A phenylalanine on a loop of the target lay amid a site otherwise rich in acidic side chains. The target was a Streptomyces protein annotated as a polyketide cyclase / dehydrase and lipid transport protein, possibly a single domain of it, and the binder was a nanobody. All structures and all changes in binding were computed, and none was confirmed by measurement.

Target sequence: MANHAISQHIAALAGIPKQSTAAPVLPLPAVKPGHRLVPATVGLPGSVQTIWIECADWCVTDHTQSVGFVEDINHEGEHRKMSLSPSHGDRVPVEVYLSQWPSSAEDKGQPTLAVDLDYEVATYGRTAALALADQLVAFAADVRRLAQTLPDDAPARSQADEALRRVQGGAA

Starting nanobody: DVQLVESGGGLVQPGGSLRLSCAASESKLRRYVIAWYRQGPGEQRELVAVISMKGKTNYADSVKGRFTISRDNAKNMVYLLMSNLRPEDTAVYYCNRYYQEPWGQGTQVTVSS

Predicted starting complex, target first:
Amino acid sequence: MANHAISQHIAALAGIPKQSTAAPVLPLPAVKPGHRLVPATVGLPGSVQTIWIECADWCVTDHTQSVGFVEDINHEGEHRKMSLSPSHGDRVPVEVYLSQWPSSAEDKGQPTLAVDLDYEVATYGRTAALALADQLVAFAADVRRLAQTLPDDAPARSQADEALRRVQGGAA
Amino acid sequence: DVQLVESGGGLVQPGGSLRLSCAASESKLRRYVIAWYRQGPGEQRELVAVISMKGKTNYADSVKGRFTISRDNAKNMVYLLMSNLRPEDTAVYYCNRYYQEPWGQGTQVTVSS
């Protein structure tokens, strides 16, 4: 799409009076099914500008909240999260979400599944993502089998037990 | 909220090298375009180097070939390696998200004999 056509499209959208049909109007670009046009804030040489970009319906990113280059525009879906809560040590977040980098040669700009393990993110195309899902189901069975070999936990003090001790201690 | 902390400044002789660090405590730097800026005494803050989310870099002409910006997303760090330092590089150095405010405290670099 030519730079000139994009600029005219942006101007038409950004400053729309109630337009009569008396003058010819350039056709708006077709938006792919499942997408919408949204504003994005980008840094250009010598300026910061708002442009309109094609954004998938699953994307929850507010593209106006930070400044990046056009090639940095990316889309993220809602994060599905779990925290690995070990008996000792720090919680480890595990997140999955849809991710797309339209300007990246990686995955040819197509959406991927991102698996985010805090400091590392891996991306999966459709076939690989479905295989990952199958592997996780099988792995969960292994985890359960191993967990079932463990001895019973030591009794944990509940908040009720702590509250009862405080009442009894104060009554003493 | 994105809070960035600069470190690694100090006193060096002309021709020396220094590596500045930019750290975040509660945000993942991989999600942002990060830039280093500097401000000398009585001067306007100027852009020194910028690194995109995917690692593309750009430099001010005054530092090109001497300074290297890099990122280590696994450590959640951005660095500025400064080589062949000159007295003109004396400034407080700041890291921040590109075109964003507010600024941190910065880290002082002094190049003097």

Residues were numbered sequentially along each chain, without an antibody numbering scheme. At the start, the binder's CDR1 formed salt bridges from Lys28, Arg30 and Arg31 to target Asp118, Asp116 and Glu76, respectively. In CDR2, Met53 and Lys54 lay against target Trp101, and in CDR3, Tyr98 rested on that phenylalanine, Phe69. Each variant was compared with the baseline, the best design up to that point.

With Arg30Lys in CDR1 and Ser52Tyr in CDR2, predicted engagement with the target faded. Arg30 had bridged to target Asp116, hydrogen-bonded to the Asp118 backbone and leaned on Val121, while Ser52 had only grazed Asp72. The variant could not be placed reliably, so its contacts were unknown. Lysine's shorter reach or tyrosine's bulk may have been responsible.

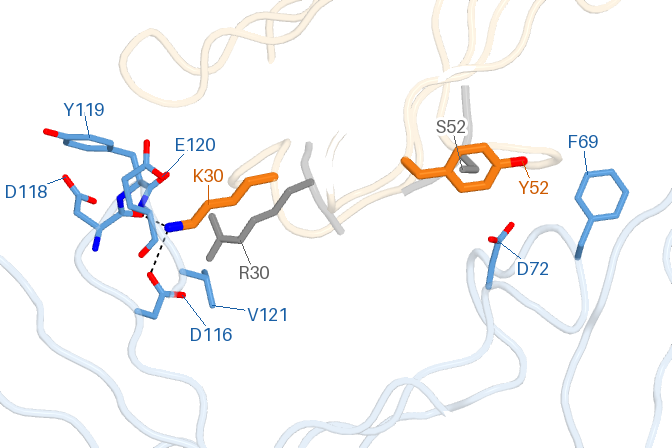
Arg30Lys and Ser52Tyr with target Phe69, Asp72, Asp116 and Asp118, showing old side chains in gray, new ones in orange and target residues in blue. In every panel, a dashed line is a polar contact in that particular model; a bond that most other predictions lack is treated as absent in the text.

For Arg30Lys combined with Lys54Arg, weaker binding was computed. Again no dependable binding mode emerged. Both swaps conserved charge, which suggested that charge alone could not stand in for the fit of Arg30 at target Asp116 or of Lys54 on Trp101.

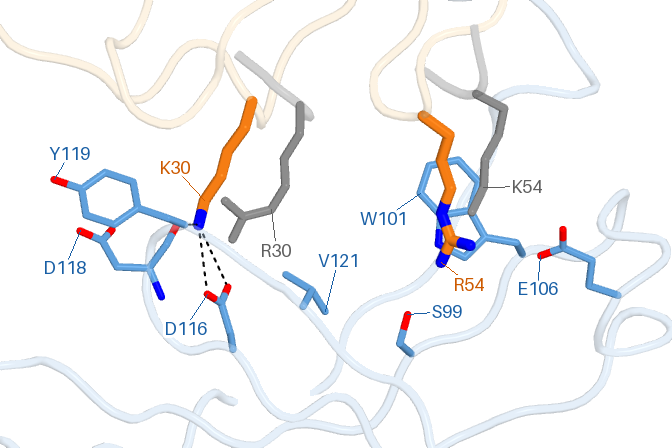
Arg30Lys and Lys54Arg with target Trp101, Asp116, Asp118 and Val121.

The Ser52Gly and Tyr98Ile variant gained greatly in modelled strength and became the baseline. Gly52 only skimmed target Phe69 and Asp72, and Ile98 gave up the tyrosine's contact with Phe69 for light ones with Gly43, Val67 and Gly68. The gains lay elsewhere: binder Val50 met target Leu44, the Met53 backbone hydrogen-bonded to Asp72, and Lys28 bonded to the Asp118 backbone. Smaller side chains may have let the binder settle closer.

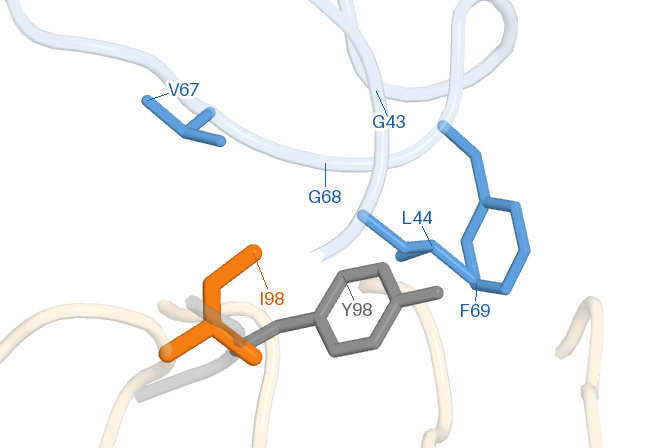
Tyr98Ile with target Gly43, Val67, Gly68 and Phe69.

Arg31Gly with Tyr99Ile was expected to come out about level with the baseline and was not retained. Gly31 lost the salt bridge to target Glu76. Tyr99 had hydrogen-bonded to the target's Leu44 backbone and covered Leu44, Pro45 and Val48, whereas Ile99 lay against Ser66 and Val67. Either the old contacts contributed little or the new ones offset their loss.

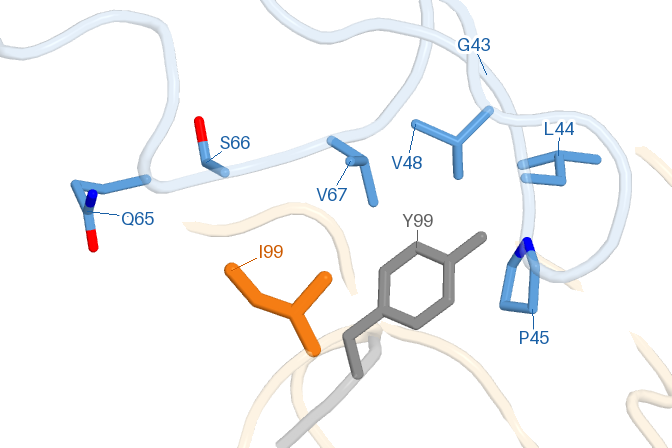
Tyr99Ile with target Leu44, Pro45, Val48, Ser66 and Val67.

The model estimated that Arg31Lys with Val50Glu diminished binding. Lys31 did not maintain the bridge to target Glu76. Glu50 kept contact with target Leu44 but lost Phe69, and binder Val33 moved from Asp72 to Phe69. Because the Glu76 bridge had just been removed without net cost, a carboxylate in a hydrophobic patch seemed the likelier liability.

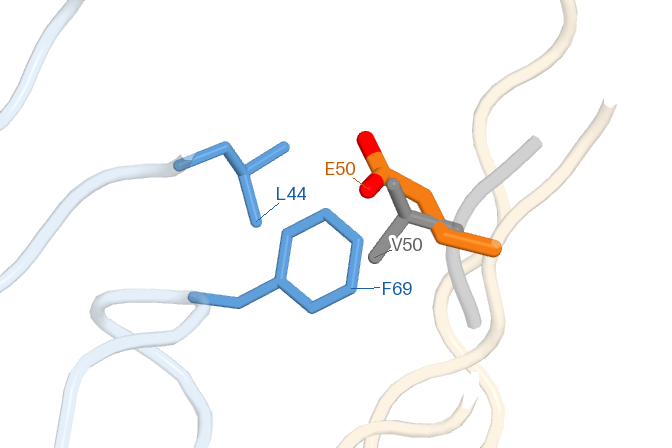
Val50Glu with target Leu44 and Phe69.

The variant carrying Met53His and Asn58Phe, both in CDR2, was predicted to bind less tightly than the baseline. His53 kept the backbone hydrogen bond to target Asp72 and the contacts with Asp72 and Trp101. Phe58 lay against Leu44 and Phe69, as the asparagine had. These unchanged contacts did not explain the decline.

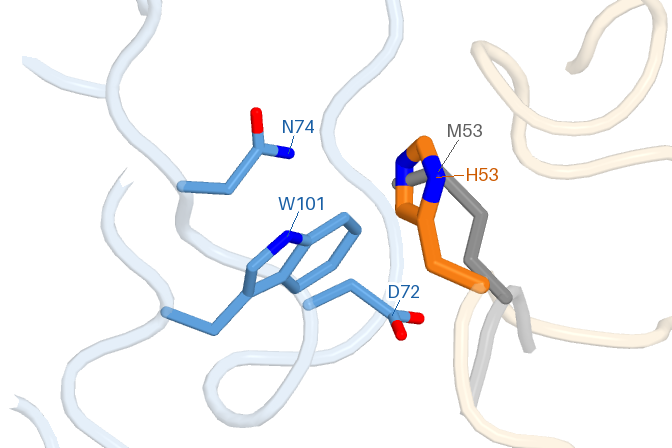
Met53His with target Asp72, Asn74 and Trp101.

With Val33Ile and Val50Thr, computed engagement fell sharply. In the baseline, Val33 touched target Asp72 and Val50 sat against Leu44 and Phe69, but the variant's position on the target was uncertain. An extra carbon at position 33 might have crowded the interface, or a hydroxyl at position 50 might have suited its nonpolar neighbours poorly.

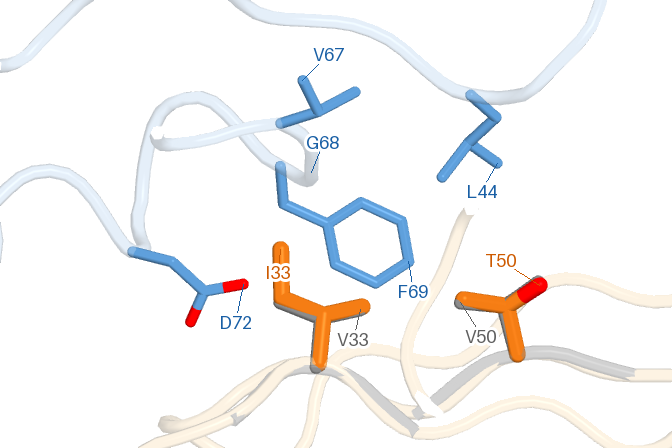
Val33Ile and Val50Thr, with the variant laid onto the earlier design's pose, beside target Leu44, Phe69 and Asp72.

For Gly52Arg with Met53His, much weaker binding was computed. Arg52 reached target Phe69 and formed salt bridges with Glu71 and Asp72, but the binder shifted, picking up contacts with target Ile10 and Leu13. His53 kept only Trp101, Val50 left Leu44 and Phe69, and Lys28 lost its bond to the Asp118 backbone. The new salt bridges apparently could not make up for the displacement.

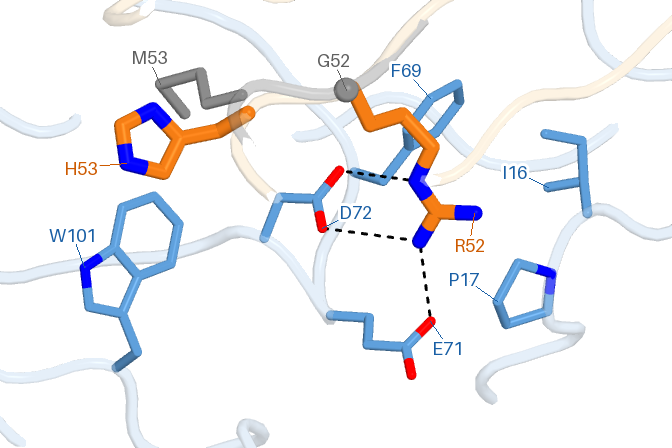
Gly52Arg and Met53His, with the old binder laid onto the new pose, beside target Phe69, Glu71, Asp72 and Trp101.

The interaction made by the Lys54Thr and Asn58Tyr variant gained predicted strength, and both swaps were carried forward. Thr54 preserved the lysine's contact with target Trp101, added one with Glu71 and hydrogen-bonded to Asp72 through its backbone. Tyr58 kept Leu44 and Phe69 as partners. The compact threonine may have drawn CDR2 closer to the acidic helix, though the tyrosine could also have contributed.

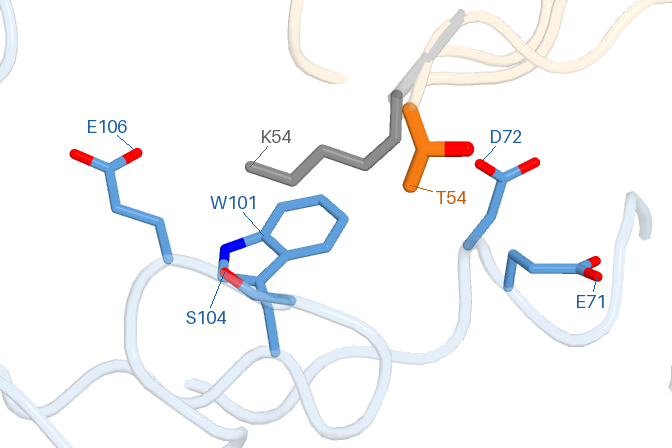
Lys54Thr with target Glu71, Asp72 and Trp101.

Met53Leu with Tyr99Gly was expected to come out ahead and became the new baseline. Leu53 retained the backbone bond to target Asp72 and the contacts with Asp72 and Trp101. Gly99 abandoned target Pro45, Val48 and Val67, while binder Val33 lost Asp72 and binder Asn76 lost Tyr119. The contacts did not account for the gain, although leucine, being less flexible than methionine, might have fitted the tryptophan at lower cost.

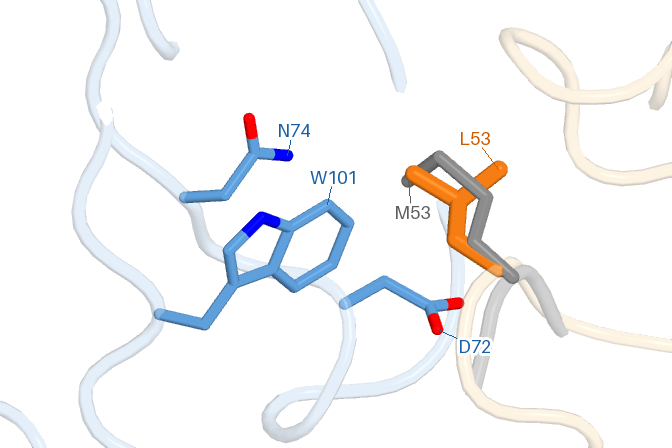
Met53Leu with target Asp72, Asn74 and Trp101.

By the model's estimate, Leu53Lys with Thr54Tyr greatly diminished binding. Lys53 kept the leucine's contacts and added hydrogen bonds to target Asn74 and the Asp72 backbone. Tyr54 stayed on Glu71 and reached Ser103 and Ser104, but lost Trp101 and its backbone bond to Asp72. Binder Lys56 also left Glu71, and Tyr58 left Phe69, suggesting that the larger side chains had unseated part of CDR2.

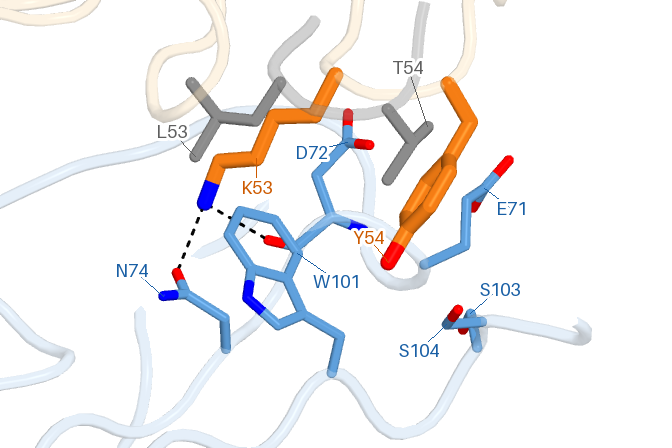
Thr54Tyr and Leu53Lys with target Glu71, Asp72, Asn74, Trp101, Ser103 and Ser104.

The Arg30Phe and Thr54Ser variant bound less tightly than the baseline in the prediction. Phe30 rested on target Val121 but could not bridge to Asp116, which binder Arg31 took over. Ser54 gained a side-chain hydrogen bond to Asp72 and lost Trp101, plausibly for want of threonine's methyl group. Either loss could have outweighed the additions.

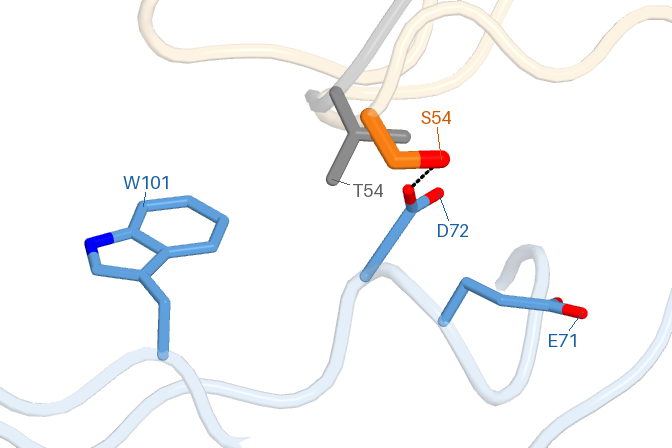
Thr54Ser with target Glu71, Asp72 and Trp101.

With Leu53Arg and Thr57Ile, modelled engagement dropped steeply. Arg53 preserved the leucine's contacts and hydrogen-bonded to target Asn74, while position 57 remained at the fringe of Phe69. Binder Arg31 gained a bridge to Asp116, and Val33 regained Asp72. The contacts offered no explanation, but the result echoed the lysine variant and hinted that a charge at position 53 was costly to bury.

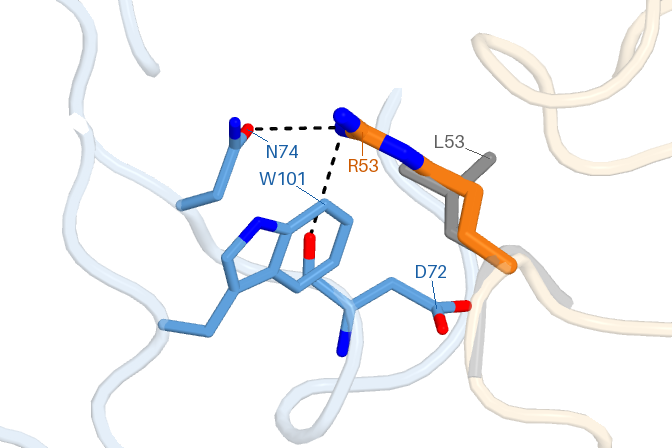
Leu53Arg with target Asp72, Asn74 and Trp101.

For Arg31Lys with Ile98Tyr, weaker binding was computed. Lys31 lost the bridge to target Glu76 and merely brushed His79. Tyr98 kept the isoleucine's contacts with target Pro45 and Val67, and added packing against Leu44 and a hydrogen bond to its backbone. Those additions brought no net benefit, and the cost could not be assigned to either swap.

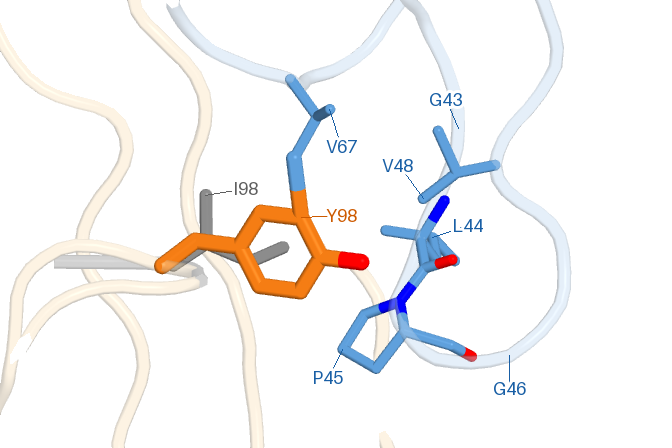
Ile98Tyr with target Leu44, Pro45 and Val67.

The Arg30Thr and Ile51Thr variant lost a great deal of predicted strength. Short and uncharged, Thr30 gave up the salt bridge to target Asp116 and found no lasting partner. Position 51 in CDR2 scarcely met Phe69 before or after. The missing bridge was the visible cause, though a polar residue at position 51 might also have disturbed the binder's own packing.

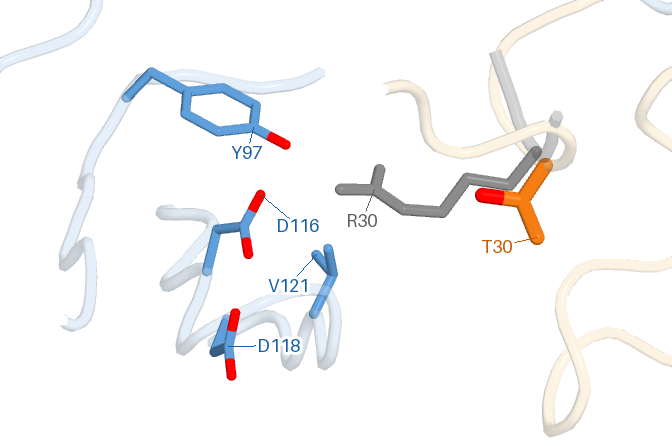
Arg30Thr with target Tyr97, Asp116, Asp118 and Val121.

Tyr58Pro with Arg97Glu was expected to fall far behind the baseline. Pro58 held target Phe69 but lost Leu44, and position 97 in CDR3 stayed peripheral, near Ser66. Binder Val33 left Gly68 and Lys56 left Glu71, although Thr54 gained a hydrogen bond to Asp72 and Asn76 regained Tyr119. Proline may have distorted CDR2, and the glutamate added negative charge facing an acidic target.

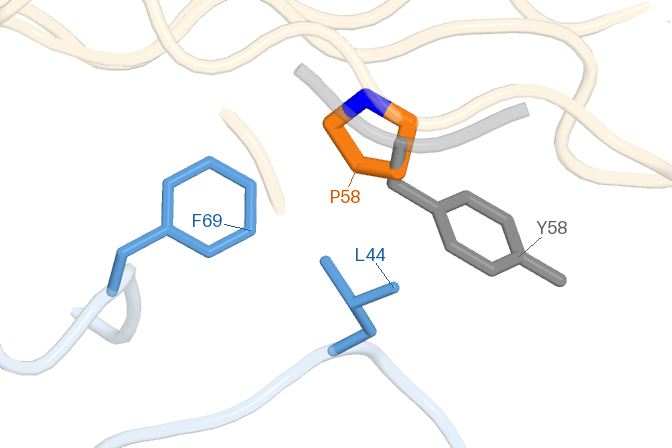
Tyr58Pro with target Leu44 and Phe69.

The model estimated that Arg30His with Thr57Phe strongly diminished binding. His30 replaced the salt bridge with glancing contacts to target Asp116, Tyr119 and Val121, and Phe57 remained marginal to Phe69. Binder Lys28 and Arg31 both engaged Asp116 and Thr54 added a bond to Asp72, but Tyr58 lost Phe69. Neighbouring basic residues again seemed unable to make good the loss of Arg30.

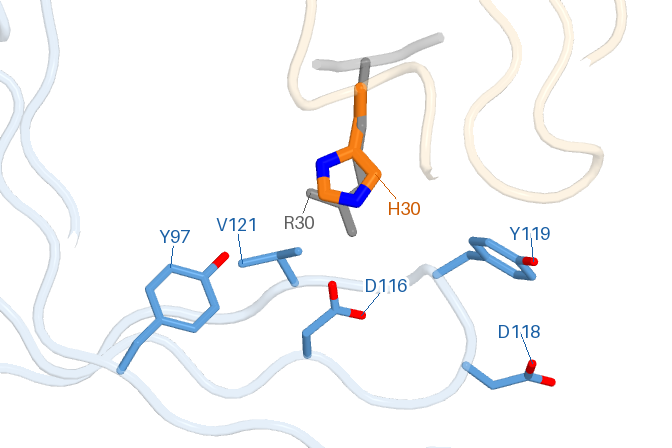
Arg30His with target Asp116, Asp118, Tyr119 and Val121.

The Val50Ile and Thr57Phe variant was predicted to bind less tightly than the baseline. Ile50 kept target Leu44 and Phe69, and Phe57 again added little. Binder Thr54 gained a bond to Asp72 and Asn76 met Tyr119, but Tyr58 lost Phe69. That loss occurred in both variants containing Phe57, suggesting that the ring disturbed its neighbour.

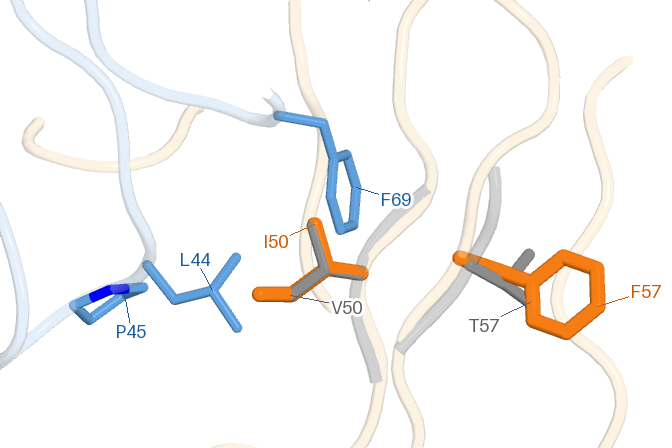
Val50Ile and Thr57Phe with target Leu44, Pro45 and Phe69.

The best design overall carried Ser52Gly, Met53Leu, Lys54Thr, Asn58Tyr, Tyr98Ile and Tyr99Gly. It was predicted to bind far better than the starting nanobody, and its interface was modelled with confidence.

Final nanobody: DVQLVESGGGLVQPGGSLRLSCAASESKLRRYVIAWYRQGPGEQRELVAVIGLTGKTYYADSVKGRFTISRDNAKNMVYLLMSNLRPEDTAVYYCNRIGQEPWGQGTQVTVSS

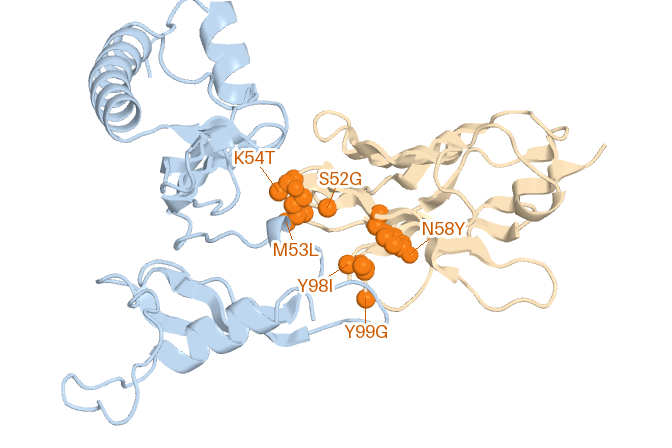
The whole final complex, with the target in pale blue, the binder in pale orange and the side chains that differ from the start as orange spheres.

Because every swap was made as part of a pair, preferences at single positions remained inferences. The predictions favored basic CDR1 residues facing the target's aspartates, above all Arg30 at Asp116, supported by Lys28 at Asp116 and Asp118. The bridge from Arg31 to target Glu76 appeared more dispensable. CDR2 carried most of the remaining interface: nonpolar Val50 and aromatic Tyr58 covered target Leu44 and Phe69, and Lys56 paired with Glu71. Glycine at position 52, aliphatic Leu53 and compact Thr54 accompanied a fit in which the latter two touched target Trp101 and bonded to Asp72 through their backbones. In CDR3, isoleucine at position 98 sufficed against target Pro45 and Val67, and position 99 needed no side chain.

The predictions disfavored replacing Arg30, adding bulk at binder positions 52, 54 or 57, placing polar side chains at 50 or 53, and introducing proline at 58. Extra hydrogen bonds or salt bridges often came with weaker predicted binding, and the favored designs were those that kept CDR2 seated on the target's Leu44, Phe69, Asp72 and Trp101.